# Designing a nanobody against a bacterial DUF2911 protein

The surface this nanobody covers on its target, a bacterial DUF2911 domain-containing protein, combines strands bearing threonines and glutamates with loops that present aromatic rings, a proline and charged side chains. Every structure and outcome here is a computer prediction, not a measurement.

Target sequence: MSQHVGNTVITIEYNRPVARGRDLFGALVPWGRVWTPGADYATTIEVSTPVQIERQALPAGTYSLWTEPQQDRWTVIFNRVQPVFHTRYPAGEDVLRVTATPREGMHMETLAFYFPKVDGKHAELVLHWGKTIVPLEIEVP

Starting nanobody: DVQLVESGGGLVQPGGSLRLSCAASESISNILNLAWYRQGPGEQRELVAVISSRGNTDYADSVKGRFTISRDNAKNMVYLLMSNLRPEDTAVYYCNRGSRPPWGQGTQVTVSS

Predicted structure:
């Protein structure tokens, strides 16, 4: 899916796992282990211009997206190796690591990325699966 | 939605080669990743190969060195060149832009002596 924010196009391609009544974070997805939000091959994010993610610079380009889940904070990782099978995190190739604070929301059965807010040169991107929402603040040039 | 139609399957002997084709109904230039999956008899569908818009690739361990994925954005085509085929490669092969519906009809590859 793609979202325009100012003159920037943000594109996310991902495979959408389904909860199927399973305990997700802390169980299926263990705390403290690197996990790509998806299945089969790692979630891919492309930004058409340089952007700020959580006030940290990310160059224009295409990245695999990974996370390190924790109960009260998540690390979200942008990695230069893409495409890559979801089981093979390319250690040592990270371009950016940012911290996100998860919040609780309504149950999302199928993993989703969406933009709940886009306002001028600013956007919020969320990862939502189960009752967990992981937000990222994005600012474009 | 883009429609993806698989073709090029057939019956081949072990050690043989086939090239599968995937024709898109519209431009694939803005599609970040395109992939080949396969589903053997009584098995779940599995990822075989993936190619990015920039031409970078990754493969399942079982096919590394034998299969090559490629894409031709100008022709809206994705290909899977399969060489040194083995009986365990027998499956219906699918092209998709992720592991999500809709799936095409696929193309049957049968490796048998």
């Amino acid at each position: 899916m793609s979202q325009h924010v100012g003159n920037t196009v943000i594109t996310i391609e991902y495979n959408r796992p389904v909860a199927r009544g399973r305990d997700l974070f802390g169980a299926l997805v263990p705390w403290g282990r690197v996990w790509t939000p998806g299945a089969d091959y790692a979630t891919t994010i492309e930004v058409s211009t340089p952007v700020q993610i959580e006030r940290q610079a990310l160059p224009a380009g295409t990245y695999s997206l990974w996370t390190e889940p924790q109960q009260d904070r998540w690390t979200v990782i942008f990695n230069r190796v893409q495409p890559v099978f979801h089981t093979r995190y390319p250690a040592g190739e990270d371009v950016l690591r940012v911290t996100a604070t998860p919040r609780e929301g309504m149950h999302m059965e199928t993993l989703a990325f969406y933009f709940p807010k886009v306002d001028g040169k600013h956007a919020e991107l969320v990862l939502h699966w189960g009752k967990t929402i992981v937000p990222l603040e994005i600012e474009v040039p | 939605d883009v429609q993806l139609v698989e073709s090029g399957g057939g019956l081949v002997q072990p050690g043989g080669s086939l090239r599968l084709s995937c024709a898109a109904s519209e431009s694939i230039s803005n599609i970040l990743n395109l992939a080949w999956y396969r589903q053997g008899p009584g098995e779940q569908r599995e990822l075989v190969a993936v190619i990015s818009s920039r031409g970078n690739t990754d493969y399942a361990d079982s096919v590394k060195g034998r299969f090559t994925i490629s894409r031709d954005n100008a022709k809206n085509m994705v290909y899977l060149l399969m060489s040194n085929l083995r009986p365990e490669d027998t499956a219906v092969y699918y092209c998709n832009r992720g592991s999500r519906p809709p799936w095409g009809q696929g193309t049957q590859v049968t490796v048998s002596s």

Numbering runs sequentially along each chain rather than following an antibody scheme. All changes are in the binder, and each mutant is built from and compared with the reference, the best design so far.

## 1. Positions 32 and 33

Q: What is the verdict on leucine 32 to aspartate with asparagine 33 to aspartate?

A: Severely detrimental to predicted binding, with no reliable pose. In the reference, CDR1's Leu32 lies across target Thr11, Glu13, Thr44 and Glu46, while binder Asn33 touches target Tyr41 and hydrogen-bonds to Thr44 and Gln82. Adding negative charges near glutamates probably causes repulsion, though neither change is tested alone.

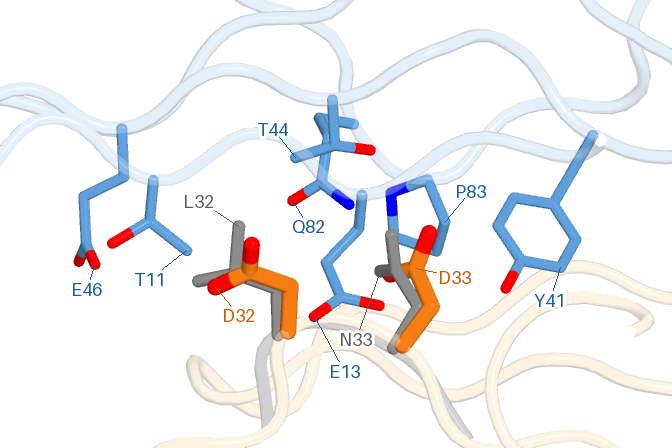
Leucine 32 and asparagine 33 to aspartate, overlaid on the earlier pose near target Glu13, Thr44 and Glu46, with old side chains gray, new ones orange and target residues blue. The close-ups each come from a single predicted structure, whose polar contacts are dashed; the text follows the consensus of the predictions, so the two can differ.

## 2. Positions 50 and 51

Q: Does valine 50 to methionine with isoleucine 51 to tryptophan make a better binder?

A: No, a far worse one is predicted, and its placement is uncertain. CDR2's Val50 rests against target Tyr41 and Pro83, whereas its neighbour Ile51 only grazes Pro83. Both replacements are larger, so either could crowd the interface or distort CDR2.

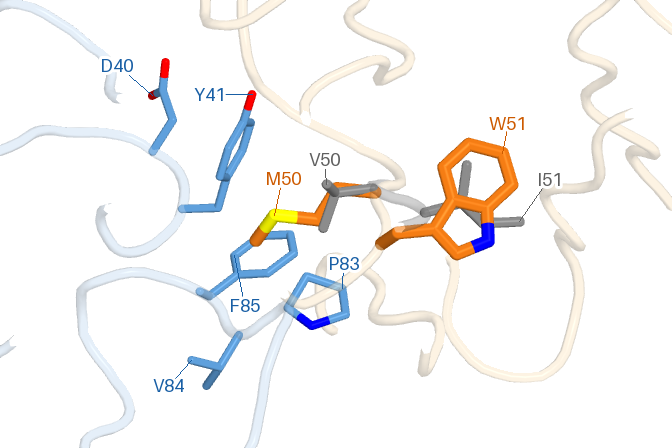
Valine 50 to methionine and isoleucine 51 to tryptophan, overlaid on the earlier pose near target Tyr41 and Pro83.

## 3. Position 58

Q: Does the aspartate 58 to tyrosine mutant retain less affinity than the reference?

A: Yes, it is predicted to retain less. CDR2's Asp58 touches target Val84 and Phe85, hydrogen-bonds to the Phe85 backbone and forms a salt bridge with Arg88. Tyrosine leans on Pro83 and Phe85 but makes neither polar link, and binder Tyr59 loses its backbone hydrogen bond to Arg88. Ring contact apparently cannot replace a well-placed carboxylate.

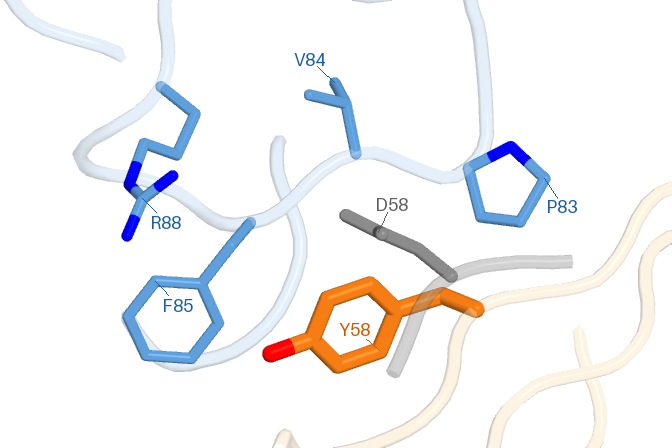
Aspartate 58 to tyrosine beside target Pro83, Val84, Phe85 and Arg88.

## 4. Positions 53 and 57

Q: What is the verdict on serine 53 to asparagine with threonine 57 to alanine?

A: Beneficial in the prediction, so this mutant becomes the reference. Within CDR2, position 53 has no stable target contact and position 57 merely brushes target Pro83, both before and after. Binder Asn33 even loses its hydrogen bond to target Gln82. The contacts do not explain the gain, and neither change can be credited alone.

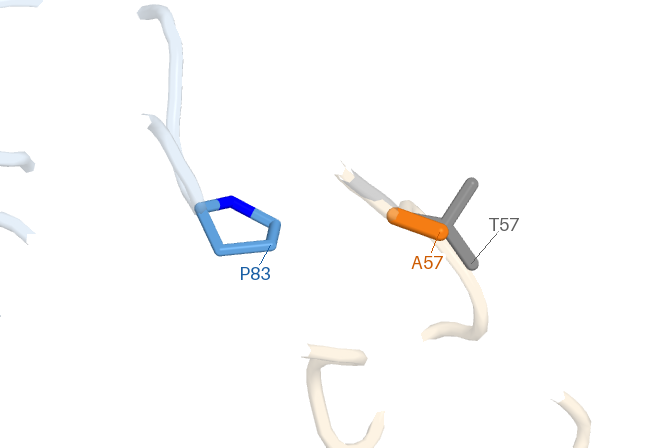
Threonine 57 to alanine beside target Pro83.

## 5. Position 35

Q: Does alanine 35 to phenylalanine make a better binder?

A: No, its predicted binding is about the same, and alanine stays. CDR1's Ala35 hardly reaches target Tyr41, while phenylalanine settles against it. However, binder Asn33, Val50 and Arg97 lose contacts with that tyrosine, although Asn33 regains its bond to target Gln82. The ring seems to trade one set of contacts for another.

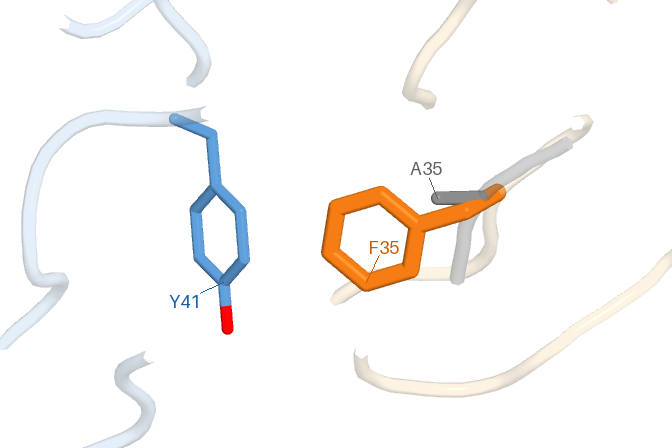
Alanine 35 to phenylalanine beside target Tyr41.

## 6. Position 100

Q: Does the arginine 100 to asparagine mutant retain less affinity than the reference?

A: No, it is predicted to hold more, and it becomes the reference. CDR3's Arg100 has no lasting partner, whereas asparagine hydrogen-bonds to the backbone of target Tyr14 and Arg16. Binder Ser99 rests against target Asn15, though binder Arg97 loses its backbone bond to target Tyr41. A short amide, able to both donate and accept hydrogen bonds, plausibly suits this exposed backbone.

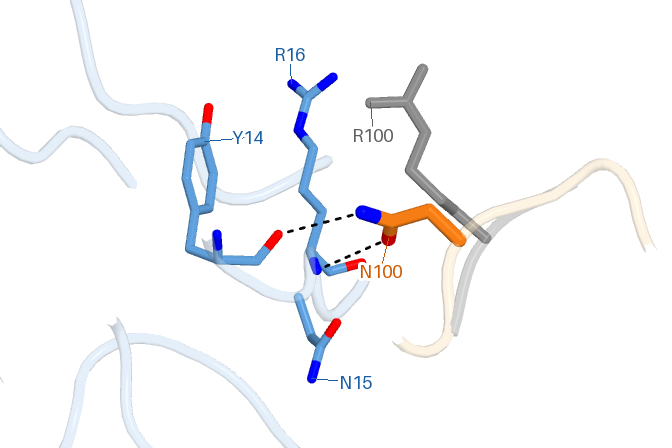
Arginine 100 to asparagine beside target Tyr14, Asn15 and Arg16.

## 7. Positions 50 and 52

Q: What is the verdict on valine 50 to threonine with serine 52 to tyrosine?

A: Strongly detrimental to modelled binding, and no dependable pose emerges. Binder Val50 and Ser52 both sit against target Pro83, with Val50 also meeting Tyr41. Threonine brings a hydroxyl into a nonpolar contact, and tyrosine needs much more room than serine. Either could be responsible.

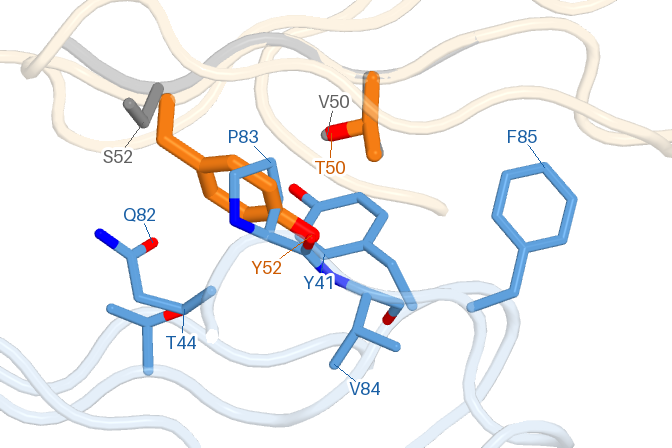
Valine 50 to threonine and serine 52 to tyrosine, overlaid on the earlier pose near target Tyr41 and Pro83.

## 8. Positions 56 and 58

Q: Does asparagine 56 to arginine with aspartate 58 to alanine make a better binder?

A: No, a much worse one is expected, with no trustworthy placement. CDR2's Asn56 only skims target Gln82 and Pro83, but alanine at 58 removes the carboxylate that holds the target's Phe85 backbone and Arg88. That loss would fit mutant 3, although the new arginine may also contribute.

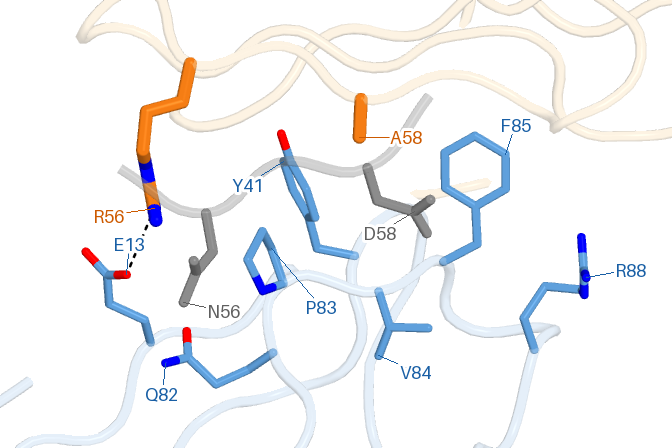
Asparagine 56 to arginine and aspartate 58 to alanine, with target Gln82, Pro83, Phe85 and Arg88.

## 9. Positions 52 and 98

Q: Does the mutant with serine 52 to alanine and glycine 98 to asparagine retain less affinity than the reference?

A: No, it is predicted to retain about the same, and neither change is kept. Alanine preserves serine's contact with target Pro83. CDR3's Gly98 scarcely meets target Asn15 and Tyr41, while asparagine presses against Glu13 and Tyr14 and hydrogen-bonds to Tyr41. Binder Asn56 gains a bond to the target's Gln82 backbone, but binder Tyr37 and Asn100 lose theirs to target Asp40 and Tyr14, respectively. Gains and losses may cancel.

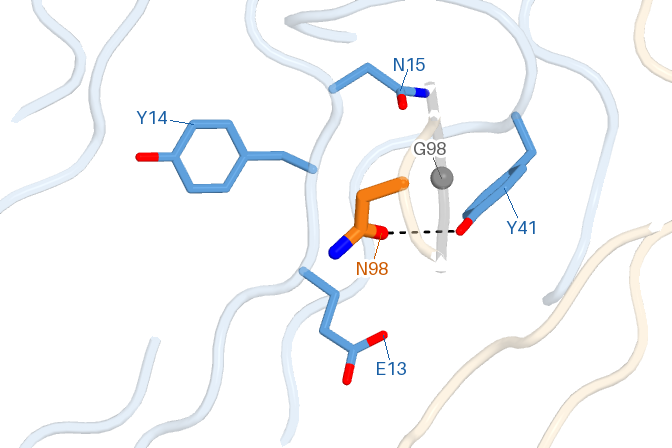
Glycine 98 to asparagine beside target Glu13, Tyr14, Asn15 and Tyr41.

## 10. Position 52

Q: What is the verdict on serine 52 to arginine?

A: Heavily detrimental, according to the prediction. Where serine nestles against target Pro83, arginine hydrogen-bonds to that residue's backbone, and the binder shifts. Binder Leu32 loses contact with target Thr11 and Glu13, and binder Glu46 approaches the like-charged target Asp40. Together with mutants 7 and 9, this suggests that position 52 has room only for small side chains.

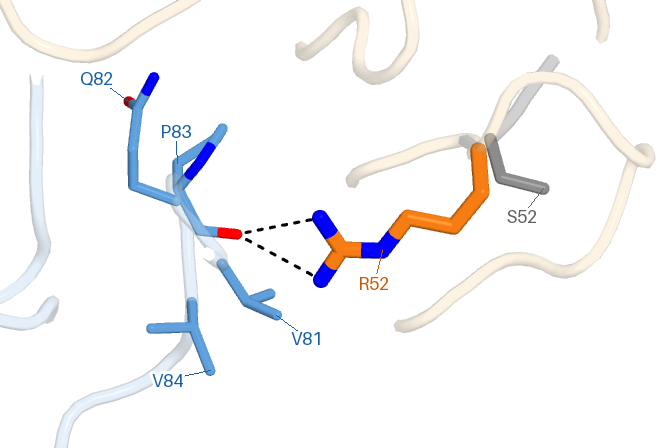
Serine 52 to arginine near target Gln82, Pro83 and Val84, with the old binder overlaid on the new pose.

## 11. Position 30

Q: Does asparagine 30 to aspartate make a better binder?

A: No, it is predicted to be little different, so asparagine stays. Neither residue makes a consistent target contact from this CDR1 position. Around target Glu13, binder Asn33 gains a hydrogen bond, while binder Leu32 loses its backbone bond and Arg97 its salt bridge. The added charge is probably tolerated because it lies away from the target.

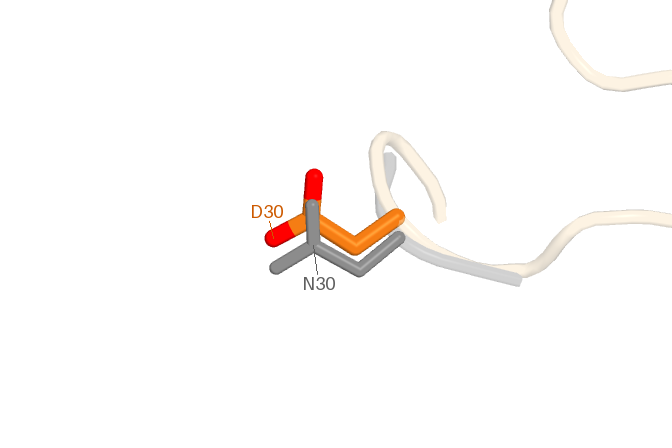
Asparagine 30 to aspartate, with no target residue near enough to draw.

## 12. Positions 31 and 57

Q: Does the mutant with isoleucine 31 to arginine and alanine 57 to phenylalanine retain less affinity than the reference?

A: Yes, less is predicted. CDR1's position 31 still only grazes target Glu13, so the arginine finds no salt bridge, and position 57 remains at the fringe of target Pro83. Binder Arg97 loses its salt bridge to Glu13, but mutant 11 does too without harm, so the contacts leave the decline unexplained.

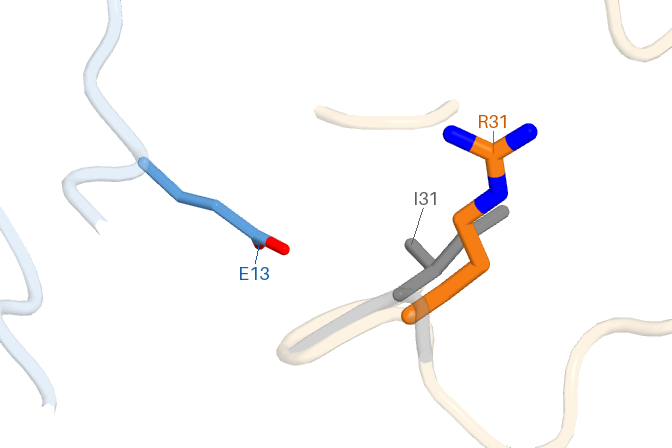
Isoleucine 31 to arginine beside target Glu13.

## 13. Positions 57 and 98

Q: What is the verdict on alanine 57 to serine with glycine 98 to asparagine?

A: Roughly neutral for predicted binding, and the reference stands. Serine, like alanine, just brushes target Pro83. Binder Asn98 again reaches target Glu13, Tyr14 and Tyr41, and the same hydrogen bonds from binder Tyr37 and Asn100 disappear, now along with Ser99's packing against target Asn15. Filling the space beside the glycine appears to unsettle existing contacts.

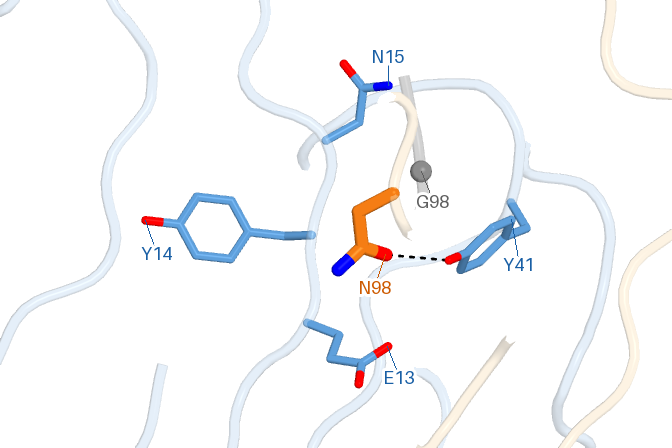
Glycine 98 to asparagine among target Glu13, Tyr14, Asn15 and Tyr41.

## 14. Positions 51 and 54

Q: Does isoleucine 51 to leucine with arginine 54 to isoleucine make a better binder?

A: No, a worse one is predicted. Both CDR2 positions stay marginal: 51 remains near target Pro83, and 54 swaps a glancing contact with target Thr62 for one with Gln82. Farther off, binder Leu32 loses its packing against target Glu46, and the bonds to Glu13 rearrange as in mutant 11. The effect may be indirect and cannot be assigned to either change.

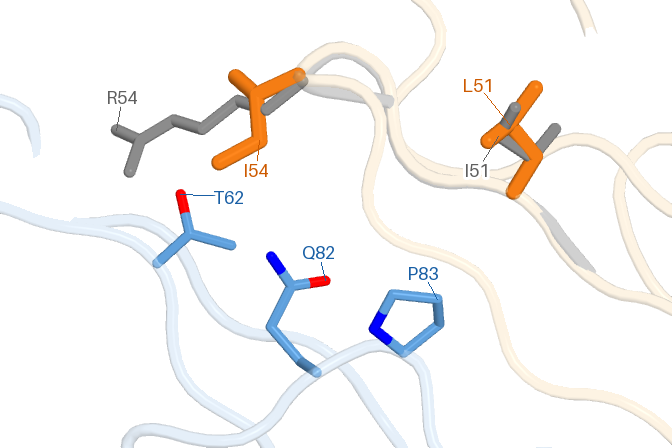
Isoleucine 51 to leucine and arginine 54 to isoleucine, with target Thr62, Gln82 and Pro83.

## 15. Position 32

Q: Does the leucine 32 to tyrosine mutant retain less affinity than the reference?

A: Yes, far less in the prediction, which finds no convincing pose. Binder Leu32 fits against target Thr11, Glu13, Thr44 and Glu46, with its backbone hydrogen-bonded to Glu13. A long, rigid ring probably cannot fit the same space. Alongside mutant 1, this points to a need for a nonpolar side chain of moderate size.

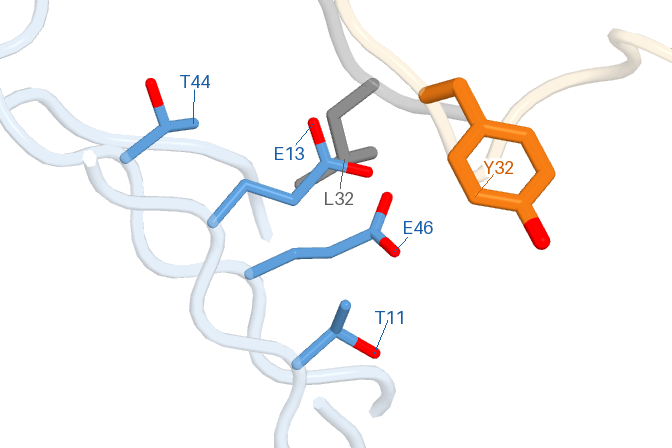
Leucine 32 to tyrosine, overlaid on the earlier pose near target Thr11, Glu13, Thr44 and Glu46.

## 16. Position 50

Q: What is the verdict on valine 50 to tyrosine?

A: Sharply detrimental to computed binding, leaving the pose unresolved. Binder Val50 fits against the rings of target Tyr41 and Pro83, where a further ring would probably clash. Methionine and threonine also appear in far weaker predictions, albeit with second changes, so both compactness and nonpolar character seem to matter.

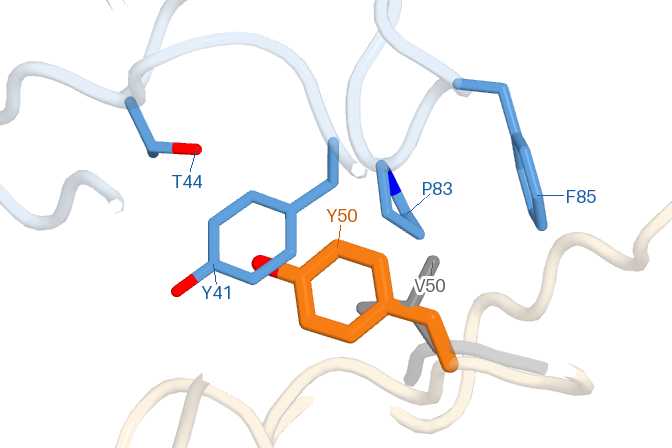
Valine 50 to tyrosine with target Tyr41, Thr44, Pro83 and Phe85.

## 17. Position 100

Q: Does asparagine 100 to glutamate make a better binder?

A: No, the prediction is for a worse one. Glutamate lies against target Arg16 and keeps the hydrogen bond to its backbone, but forms no salt bridge and drops the bond to target Tyr14. Binder Arg97 regains its backbone bond to target Tyr41, evidently without making up the difference. Unlike asparagine, a charged glutamate side chain cannot donate a hydrogen bond, which may explain the loss.

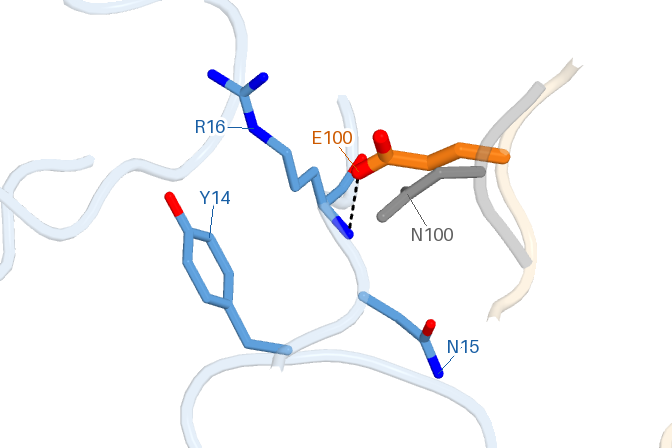
Asparagine 100 to glutamate beside target Tyr14, Asn15 and Arg16.

## The resulting design

The best design is mutant 6, carrying serine 53 to asparagine, threonine 57 to alanine and arginine 100 to asparagine. It is predicted to bind far better than the starting nanobody, with a confidently modelled interface.

Final sequence: DVQLVESGGGLVQPGGSLRLSCAASESISNILNLAWYRQGPGEQRELVAVISNRGNADYADSVKGRFTISRDNAKNMVYLLMSNLRPEDTAVYYCNRGSNPPWGQGTQVTVSS

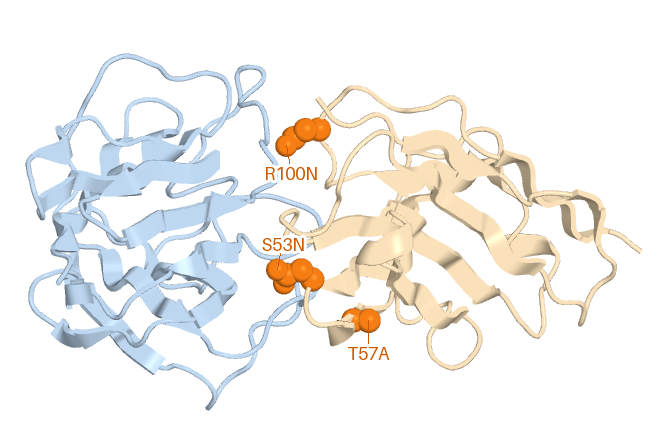
The whole final complex, with the target pale blue, the binder pale orange and side chains that differ from the start shown as orange spheres.

## What this target wants

The predictions favor a binder with leucine at 32 against the target's threonines and glutamates, compact valine at 50 against target Tyr41 and Pro83, and a small serine or alanine at 52. They favor aspartate at 58 for the target's Phe85 backbone and Arg88, and a neutral asparagine at 100 for the backbone of target Tyr14 and Arg16. Asn53 and Ala57 are favored as a pair, for reasons the contacts do not reveal. The binder's framework residues Tyr37, Leu47 and Asp61 also engage target Asp40, Phe85 and Arg88, respectively, but are never varied.

The predictions weigh against bulky side chains at binder positions 32, 50 and 52, paired aspartates at 32 and 33, loss of the carboxylate at 58, and arginine or glutamate at 100. Extra contacts from positions 35 and 98 bring no clear predicted gain, apparently because they displace existing ones.